User: The target is dynein light chain from Papaver nudicaule: MNISATGTTATKATKIRRMPSLEEAMKLATLADDLNVTVRSASMHVAMQQKAFLIARNLLAVDKSNKIVKPTPTQIALAIKKEFDASYGPAWHCIVGKSFGSFVTHSPGGFLYFSIDNLSLLLFKTEVQPVIQ

The starting antibody Fv, numbered sequentially along each chain: VH: EVQLVQSGAEVKKPGESLKISCQAFGYSSGFNVIEWIRQMPGQGLEWIGLIVIFYSLSNYNENFKGQATLSADKSSSTAYLQWSSLKASDTAMYFCARVTRRLIRGKIQSYWGQGTMVTVSS VL: DVVMTQTPLSLPVTPGEPASISCTSGQSLVDSNGNTWLHWYLQKPGQSPKLLIYKVSNRQSGVPDRFSGSGSGTDFTLKISRVEAEDVGVYFCSQLSLLPQTFGQGTKLEIK

Here is the predicted structure of the unmutated complex.
């Protein structure tokens, strides 16, 4: 069983976890299906999940449009991490690969584990300060 | 390529409850929504409802609200249909299905389990 | 709920002859994006339903070209240009444009 840290954050900080309406959930599931995405685990607002799915699909579509060269898992991870830092503030982390084990601690609302095609993606936020020097 | 495999046939008495399973194999896309449909002997198809698996959020046919409960276990890629207080009129073949409501890579995915026959007799 | 009405409910056909099945919805199945999520299924004895036609007129992969679908709005038709013995079964129309999903009563196609 892969247990996220979501329950831990709920006991430490007073943050109201907002469950989506059925309409929001169906829209997310429909988009996931359209993009060949499977959500494995999430503690993240629906709009942010949609953004992650679209970024991932767009990066993979570059392979399909004109080029044989595919982005590497590291290039995908960097692109998603940078976009999430810009859109939602640091510090986001992203791991991309065909198969990996993981266990992470994350900020409330900052966790998404999903697959697209045969790739798995782990995207999560922590509360870190930059290393000075 | 996706295969939905359902639990075996059941014989029940009126008033008993039911829990049947639907496990997905060969999964290459979207185990995000599972639907349930039943078919009474010699009759047509009735949509029971669907579950958005990650959120455990369900939408039910109004006719079955309060009787049917949908749930899922993501770790085993298994969806469940529970039915409370069975009546003889609940005798039916119960199917799980994944029918996409949009094209995925230009195709509609339509996968159905083999069905679970449930017989309710007094 | 959207009522889906099929006619006929029983359709005996001589092999090699055409067959036609009508499906009428109680309200328009055209969604806000202009899509019509009307599907046709064939259920052979002892089997689960198999998708034949999706979105009114599109054949699913592996379905012979003798099957065709047409229609718009509330009125839809499935046609089989030359019925074969393997076509025996119950045909259902289904709409997914509105929740709950609803089905026609079924049309039992039989060989005379």
């Amino acid at each position: 069983m892969n247990i996220s840290a979501t329950g831990t954050t709920a006991t430490k900080a007073t943050k109201i976890r907002r469950m989506p309406s059925l309409e929001e959930a169906m829209k997310l599931a429909t988009l996931a299906d359209d993009l060949n995405v499977t959500v494995r685990s999430a503690s993240m607002h629906v709009a942010m999940q949609q953004k992650a799915f679209l970024i991932a699909r767009n990066l993979l579509a570059v392979d399909k449009s004109n080029k044989i060269v595919k982005p590497t898992p590291t290039q995908i991870a960097l692109a998603i991490k940078k976009e999430f830092d810009a859109s939602y503030g640091p510090a986001w982390h992203c791991i991309v690969g065909k198969s990996f084990g993981s266990f992470v601690t994350h900020s409330p609302g900052g966790f998404l584990y999903f697959s697209i095609d045969n790739l798995s993606l782990l995207l999560f936020k922590t509360e870190v300060q930059p290393v000075i020097q | 390529e996706v295969q939905l495999v359902q639990s075996g046939a059941e014989v029940k008495k009126p008033g008993e409850s039911l829990k049947i399973s639907c496990q997905a194999f060969g999964y290459s896309s979207g185990f995000n929504v599972i639907e349930w449909i039943r078919q009474m002997p010699g009759q047509g198809l009735e949509w029971i409802g669907l579950i958005v698996i990650f959120y455990s959020l369900s939408n039910y046919n109004e006719n079955f609200k309060g009787q049917a409960t949908l749930s899922a276990d993501k770790s085993s890629s298994t969806a469940y249909l529970q039915w409370s207080s069975l009546k003889a009129s609940d005798t039916a073949m119960y199917f799980c299905a994944r029918v996409t409501r949009r094209l995925i890579r230009g195709k509609i995915q339509s996968y159905w389990g083999q069905g679970t026959m449930v017989t309710v007799s007094s | 709920d959207v009522v889906m009405t099929q006619t006929p409910l029983s359709l005996p056909v001589t092999p090699g002859e055409p067959a036609s099945i009508s499906c009428t919805s109680g309200q328009s199945l055209v969604d806000s994006n202009g899509n019509t999520w009307l599907h046709w299924y064939l259920q052979k004895p002892g089997q689960s339903p198999k998708l034949l036609i999706y979105k009114v007129s599109n054949r699913q992969s592996g379905v012979p070209d003798r099957f065709s679908g047409s229609g718009s709005g509330t009125d839809f038709t499935l046609k089989i240009s030359r019925v074969e013995a393997e076509d025996v079964g119950v045909y259902f129309c289904s709409q997914l444009s509105l929740l709950p999903q609803t089905f026609g009563q079924g049309t039992k196609l039989e060989i005379k």

Advisor: Every structure and binding outcome here is computed rather than measured.

User: How does heavy Arg102→Gln/Arg105→Lys change binding?

Advisor: It leaves predicted binding about as is. Position 102 keeps touching target Thr30 but loses its Asp34 salt bridge. Position 105 trades an Asp117 salt bridge and an unfavorable neighbor, Arg57, for a backbone hydrogen bond to Asp34. These changes may offset each other. The start remains the running best.

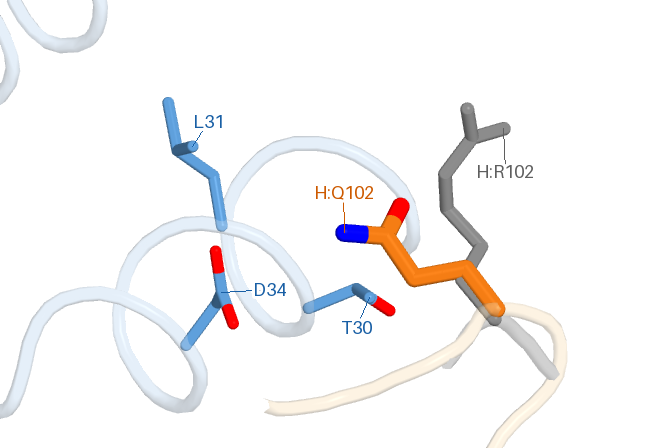
Heavy Arg102→Gln near target Thr30 and Asp34, with the old side chain gray, the new orange and the target blue. Throughout, dashed lines are the polar contacts of just the one model drawn; the text counts only contacts that most of the models share.

User: Does heavy Phe54→Tyr hold the target more firmly?

Advisor: No, about as firmly in the prediction, so it is set aside. Both rings lie against target Val39, Ser41 and Ala42. Tyrosine adds a hydrogen bond to Ala42's backbone, but heavy Gly30 and Asn32 each lose one, perhaps cancelling the gain.

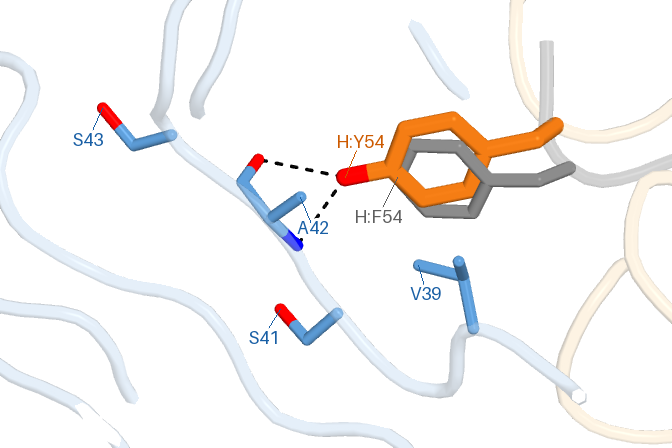
Heavy Phe54→Tyr beside target Val39, Ser41 and Ala42.

User: Describe the change in affinity from heavy Gly30→Ser/Arg105→Ala.

Advisor: Predicted affinity falls, and no reliable pose emerges. Gly30's backbone bonds to target Thr38, where a side chain may fit poorly, and alanine cannot keep Arg105's salt bridge to Asp117. Either swap could be responsible.

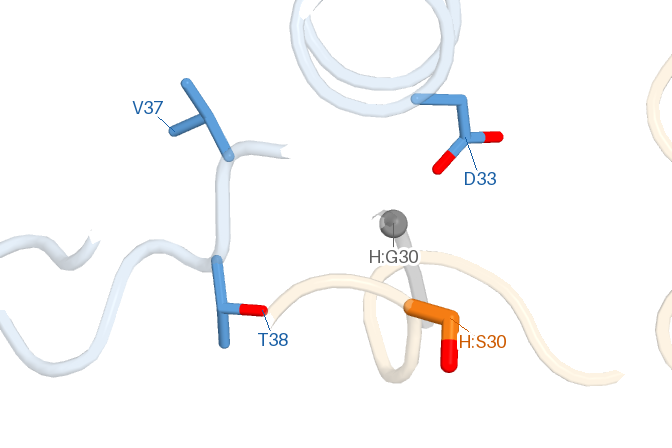
Heavy Gly30→Ser near target Val37 and Thr38.

User: How does heavy Phe31→Asp fare against the running best?

Advisor: It fares worse in the prediction, with its placement uncertain. Phe31 only grazes target Thr38, so lost contact explains little. A charge may be unwelcome near the target's nonpolar Ala32 and Val39.

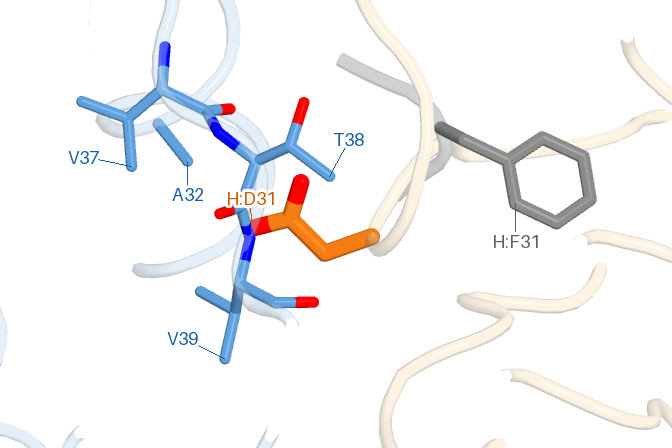
Heavy Phe31→Asp overlaid on the earlier pose, near target Ala32, Thr38 and Val39.

User: Is my colleague right that heavy Val52→Trp binds more poorly?

Advisor: Yes, the prediction agrees, and offers no trustworthy pose. Valine nestles against Ala25 and Met26 on a target helix, where tryptophan is probably too bulky.

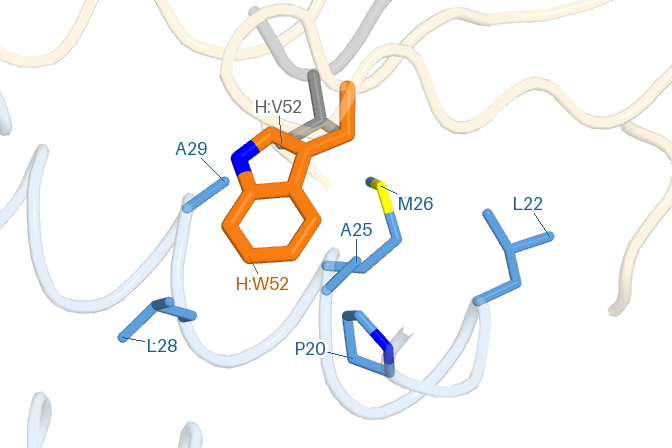
Heavy Val52→Trp beside target Ala25 and Met26.

User: What does heavy Asn59→Met do to binding?

Advisor: It boosts predicted binding and becomes the running best. Both residues touch target Leu22, but nonpolar methionine likely suits leucine better than an amide does. Light Leu99 also gains contact with target Met26.

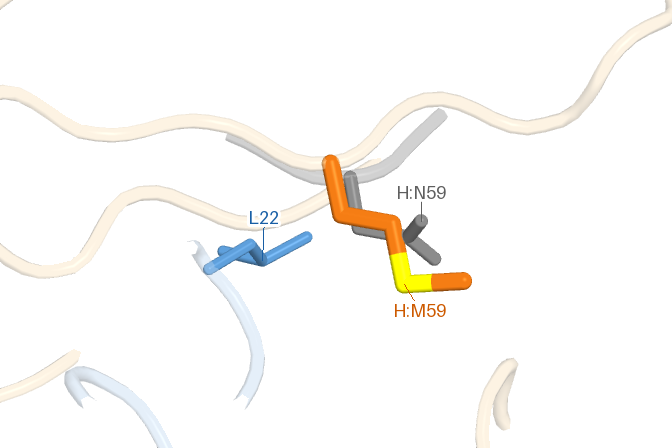
Heavy Asn59→Met beside target Leu22.

User: Is the target bound more firmly with heavy Ile104→Leu?

Advisor: No, predicted binding is about as firm, so isoleucine stays. The side chain moves from target Asp33 and Asp34 to Leu35 and Arg57, while heavy Arg105 nears the like-charged Arg57. The exchange apparently brings no net benefit.

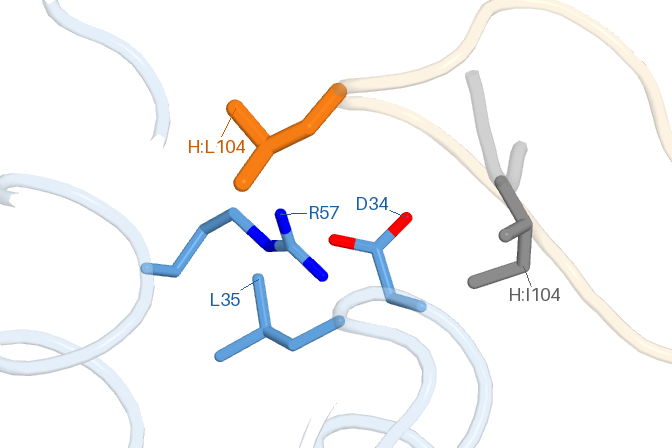
Heavy Ile104→Leu near target Asp34, Leu35 and Arg57.

User: What happens to affinity with heavy Phe31→Ile/Thr100→Ile?

Advisor: Predicted affinity rises, and both swaps carry forward. The old residues hardly reach the target. In a shifted pose, Ile31 settles against target Leu28, Ala29 and Val39, and Ile100 against Asp33. Heavy Ser29 pairs backbones with Val39, while the backbones of heavy Leu103 and Ile104 bond to Asp34. Filling the nonpolar patch plausibly helps, though neither swap is isolated.

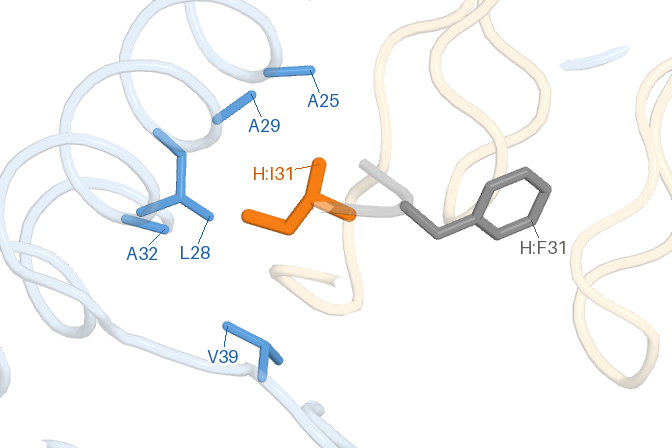
Heavy Phe31→Ile beside target Leu28, Ala29 and Val39.

User: How does heavy Ser28→Thr/Ile31→Ala compare with the running best?

Advisor: It is predicted to fare worse. Position 28 trades its backbone hydrogen bond to target Thr38 for contact with Arg40. Ala31 keeps Ala29 but loses Leu28 and Val39, suggesting it underfills the patch, though both swaps may contribute.

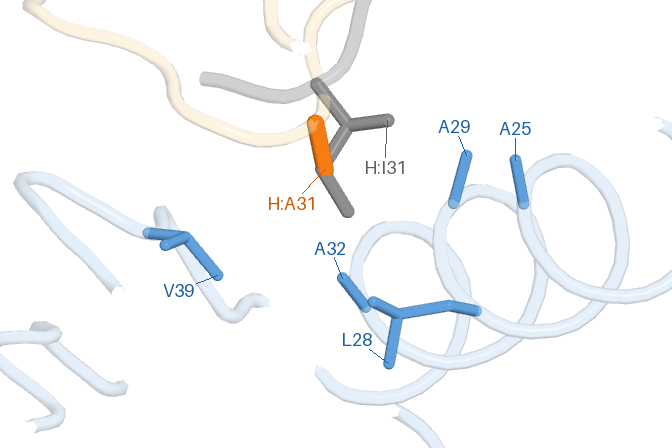
Heavy Ile31→Ala near target Leu28, Ala29 and Val39.

User: My colleague expects heavy Ser29→Ile/Ile104→Val to bind more poorly. Is that so?

Advisor: Yes, far more poorly in the prediction. Position 29 loses hydrogen bonds to target Asp33 and the Val39 backbone, and position 104 loses its bond to Asp34. The replacements merely brush Thr38 and Asn36, so two polar anchors seem to fail together.

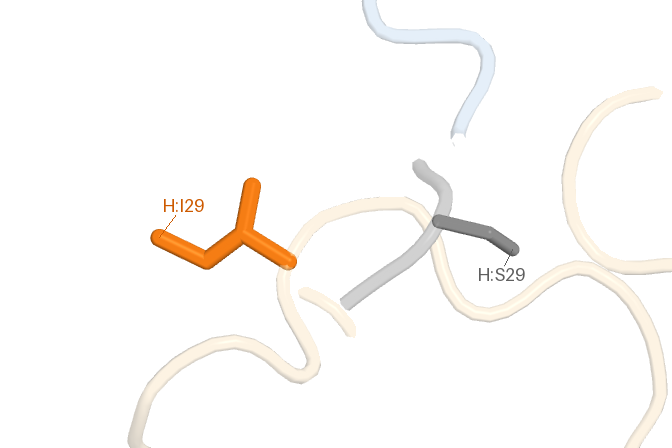
Heavy Ser29→Ile, with no target residue close enough to draw.

User: How does heavy Ile31→Phe/Met59→Asn alter binding?

Advisor: It sharply erodes predicted binding. Asn59 still touches target Leu22, but Phe31 leaves the nonpolar patch, the pose shifts, and backbone bonds to Thr38, Val39 and Asp34 disappear. Heavy Ile100 alone evidently cannot sustain the earlier gains.

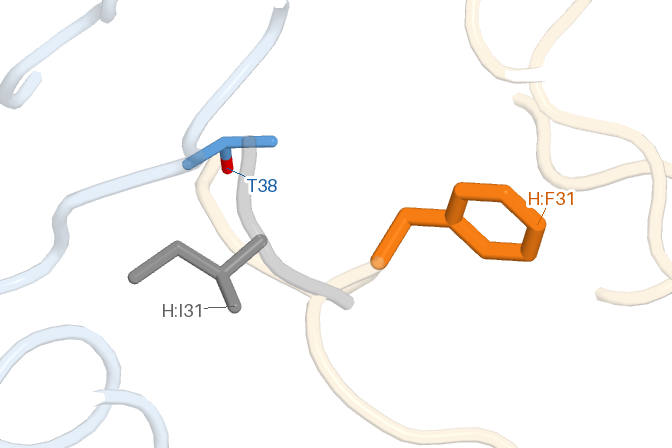
Heavy Ile31→Phe near target Thr38.

User: Does heavy Tyr55→Asn/Leu57→Phe give a firmer hold?

Advisor: No, the modelled hold is much weaker, in a different pose. Tyr55 covers target Met19, Pro20 and Ala25 and hydrogen-bonds to Gln49, whereas asparagine makes no lasting contact. Phe57 meets Ala25 instead of leucine's Met19, Pro20 and Leu22. Uncovering this nonpolar surface is probably costly.

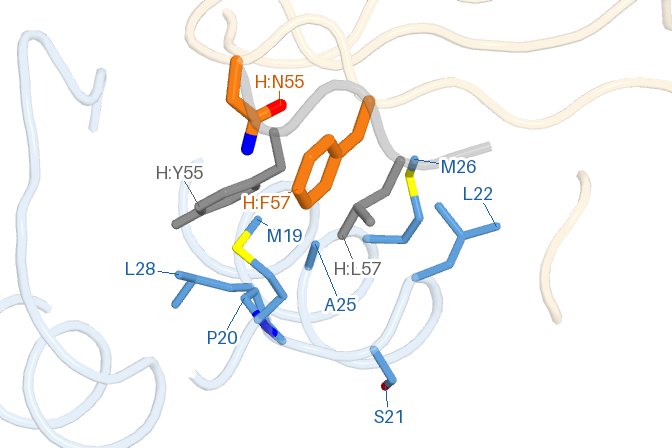
Heavy Tyr55→Asn/Leu57→Phe near target Met19, Pro20, Leu22 and Ala25.

User: Describe how affinity responds to heavy Ile51→Tyr.

Advisor: Predicted affinity falls. Neither residue steadily touches the target, so the effect is presumably indirect. The pose shifts, and heavy Ser28 and Ser29 lose their bonds to target Thr38 and Val39, although heavy Asn32 gains others.

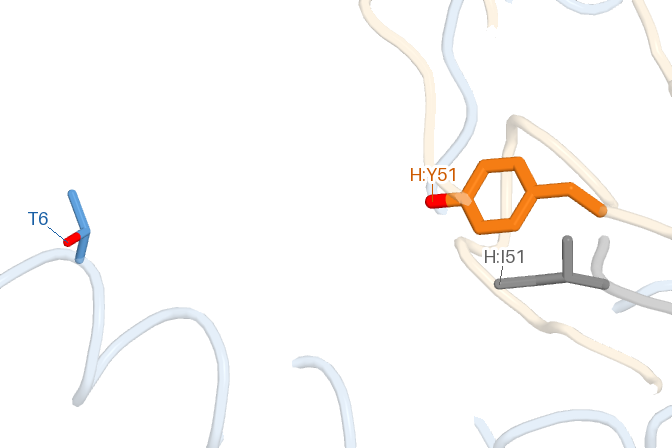
Heavy Ile51→Tyr with target Thr6.

User: How does the heavy Phe54→Tyr/Leu103→Pro variant fare?

Advisor: It fares better in the prediction and becomes the running best. Tyr54 exchanges packing for a hydrogen bond to target Ala42's backbone. Pro103 gives up a backbone bond to Asp34 but rests against both Thr30 and Asp34, and heavy Tyr27 and Arg102 gain contact with Asp33. Proline may steady the loop. Tyr54 alone was neutral in an earlier step, but on a different background, so credit stays unresolved.

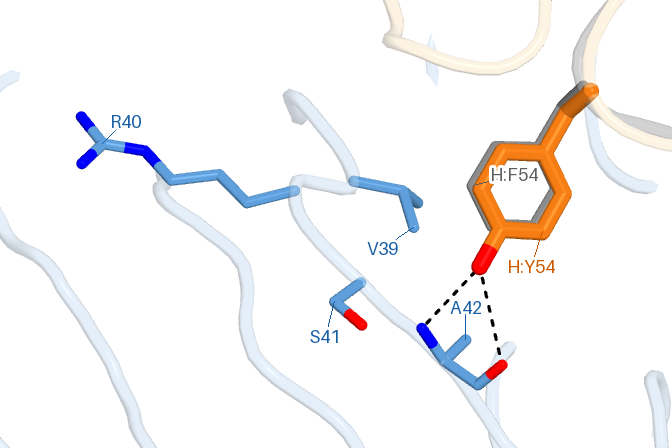
Heavy Phe54→Tyr beside target Val39, Ser41 and Ala42.

User: Is heavy Tyr55→Ile a poorer binder, as my colleague thinks?

Advisor: Yes, predicted binding is far poorer. Isoleucine keeps target Met19 and Pro20 but loses Ala25 and the Gln49 hydrogen bond, and the pose shifts. Nonpolar character seems insufficient without tyrosine's reach and hydroxyl.

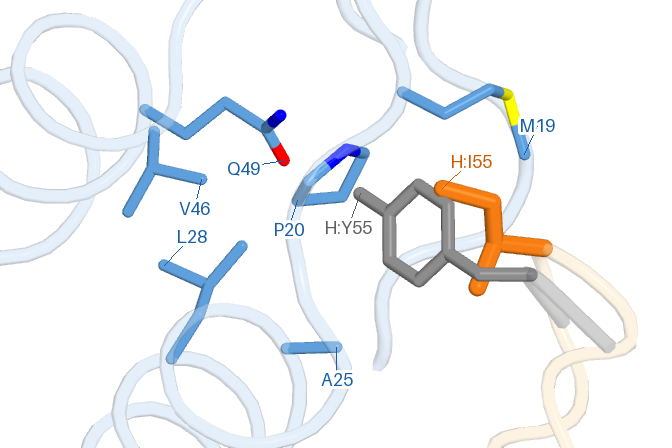
Heavy Tyr55→Ile near target Met19, Pro20, Ala25 and Gln49.

User: Explain how heavy Arg101→Leu/Arg102→Lys affects binding.

Advisor: It greatly erodes predicted binding. Arg101 skims target Thr30 and Asp33, and Arg102 lies against Asp33 and Asp34, but neither replacement holds contact. Less positive charge beside these acids may matter. Arg102 was replaceable in the first step, so it cannot simply take the blame.

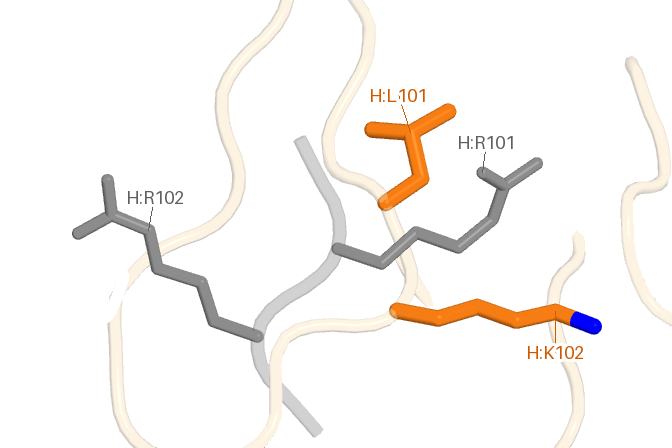
Heavy Arg101→Leu/Arg102→Lys, with no target residue close enough to draw.

User: Does heavy Val52→Lys/Pro103→Val bind the target more firmly?

Advisor: No, far less firmly in the prediction, with no dependable pose. Lysine would bring a long, charged side chain to valine's spot on target Ala25, and replacing proline may loosen the loop at Thr30 and Asp34. Their effects cannot be separated.

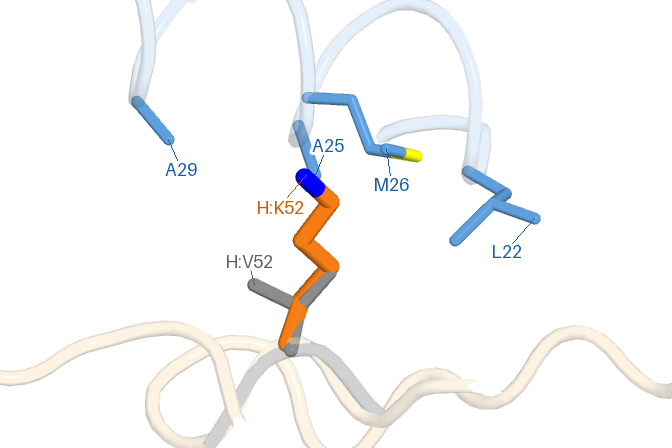
Heavy Val52→Lys overlaid on the earlier pose, near target Ala25 and Met26.

User: Which design is best overall, and what does this target want?

Advisor: The best carries heavy Phe31→Ile/Phe54→Tyr/Asn59→Met/Thr100→Ile/Leu103→Pro. It is predicted to bind far better than the start, with a confidently modelled interface.

Its sequence is: VH: EVQLVQSGAEVKKPGESLKISCQAFGYSSGINVIEWIRQMPGQGLEWIGLIVIYYSLSMYNENFKGQATLSADKSSSTAYLQWSSLKASDTAMYFCARVIRRPIRGKIQSYWGQGTMVTVSS VL: DVVMTQTPLSLPVTPGEPASISCTSGQSLVDSNGNTWLHWYLQKPGQSPKLLIYKVSNRQSGVPDRFSGSGSGTDFTLKISRVEAEDVGVYFCSQLSLLPQTFGQGTKLEIK

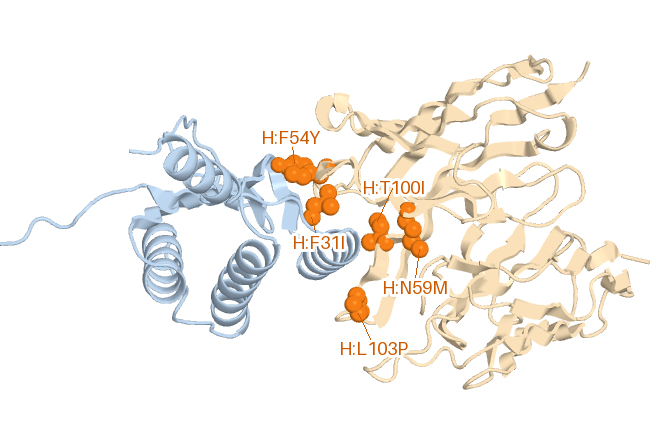
The final complex, with the target pale blue, the binder pale orange and changed side chains as orange spheres.

The predictions favor well-fitted nonpolar side chains along the target's Met19 to Ala29 stretch: heavy Ile31, Leu50, a compact Val52, Leu57 and Met59, plus light Leu99. Heavy Tyr55 supplies both packing and a hydrogen bond to target Gln49, while heavy Tyr54 reaches Ala42's backbone.

They also favor serines at heavy 28 and 29, whose backbones bond to target Thr38 and Val39. Target Asp33 and Asp34 are best met by a salt bridge from heavy Arg98, packing from heavy Ile100, Arg102 and Pro103, and hydrogen bonds from heavy Tyr27, Ile104 and Arg105.

They argue against bulk at heavy 51, bulk or charge at 52, a charged, tiny or aromatic residue at 31, replacing Tyr55 with something smaller, and removing the arginines at 101 and 102 together.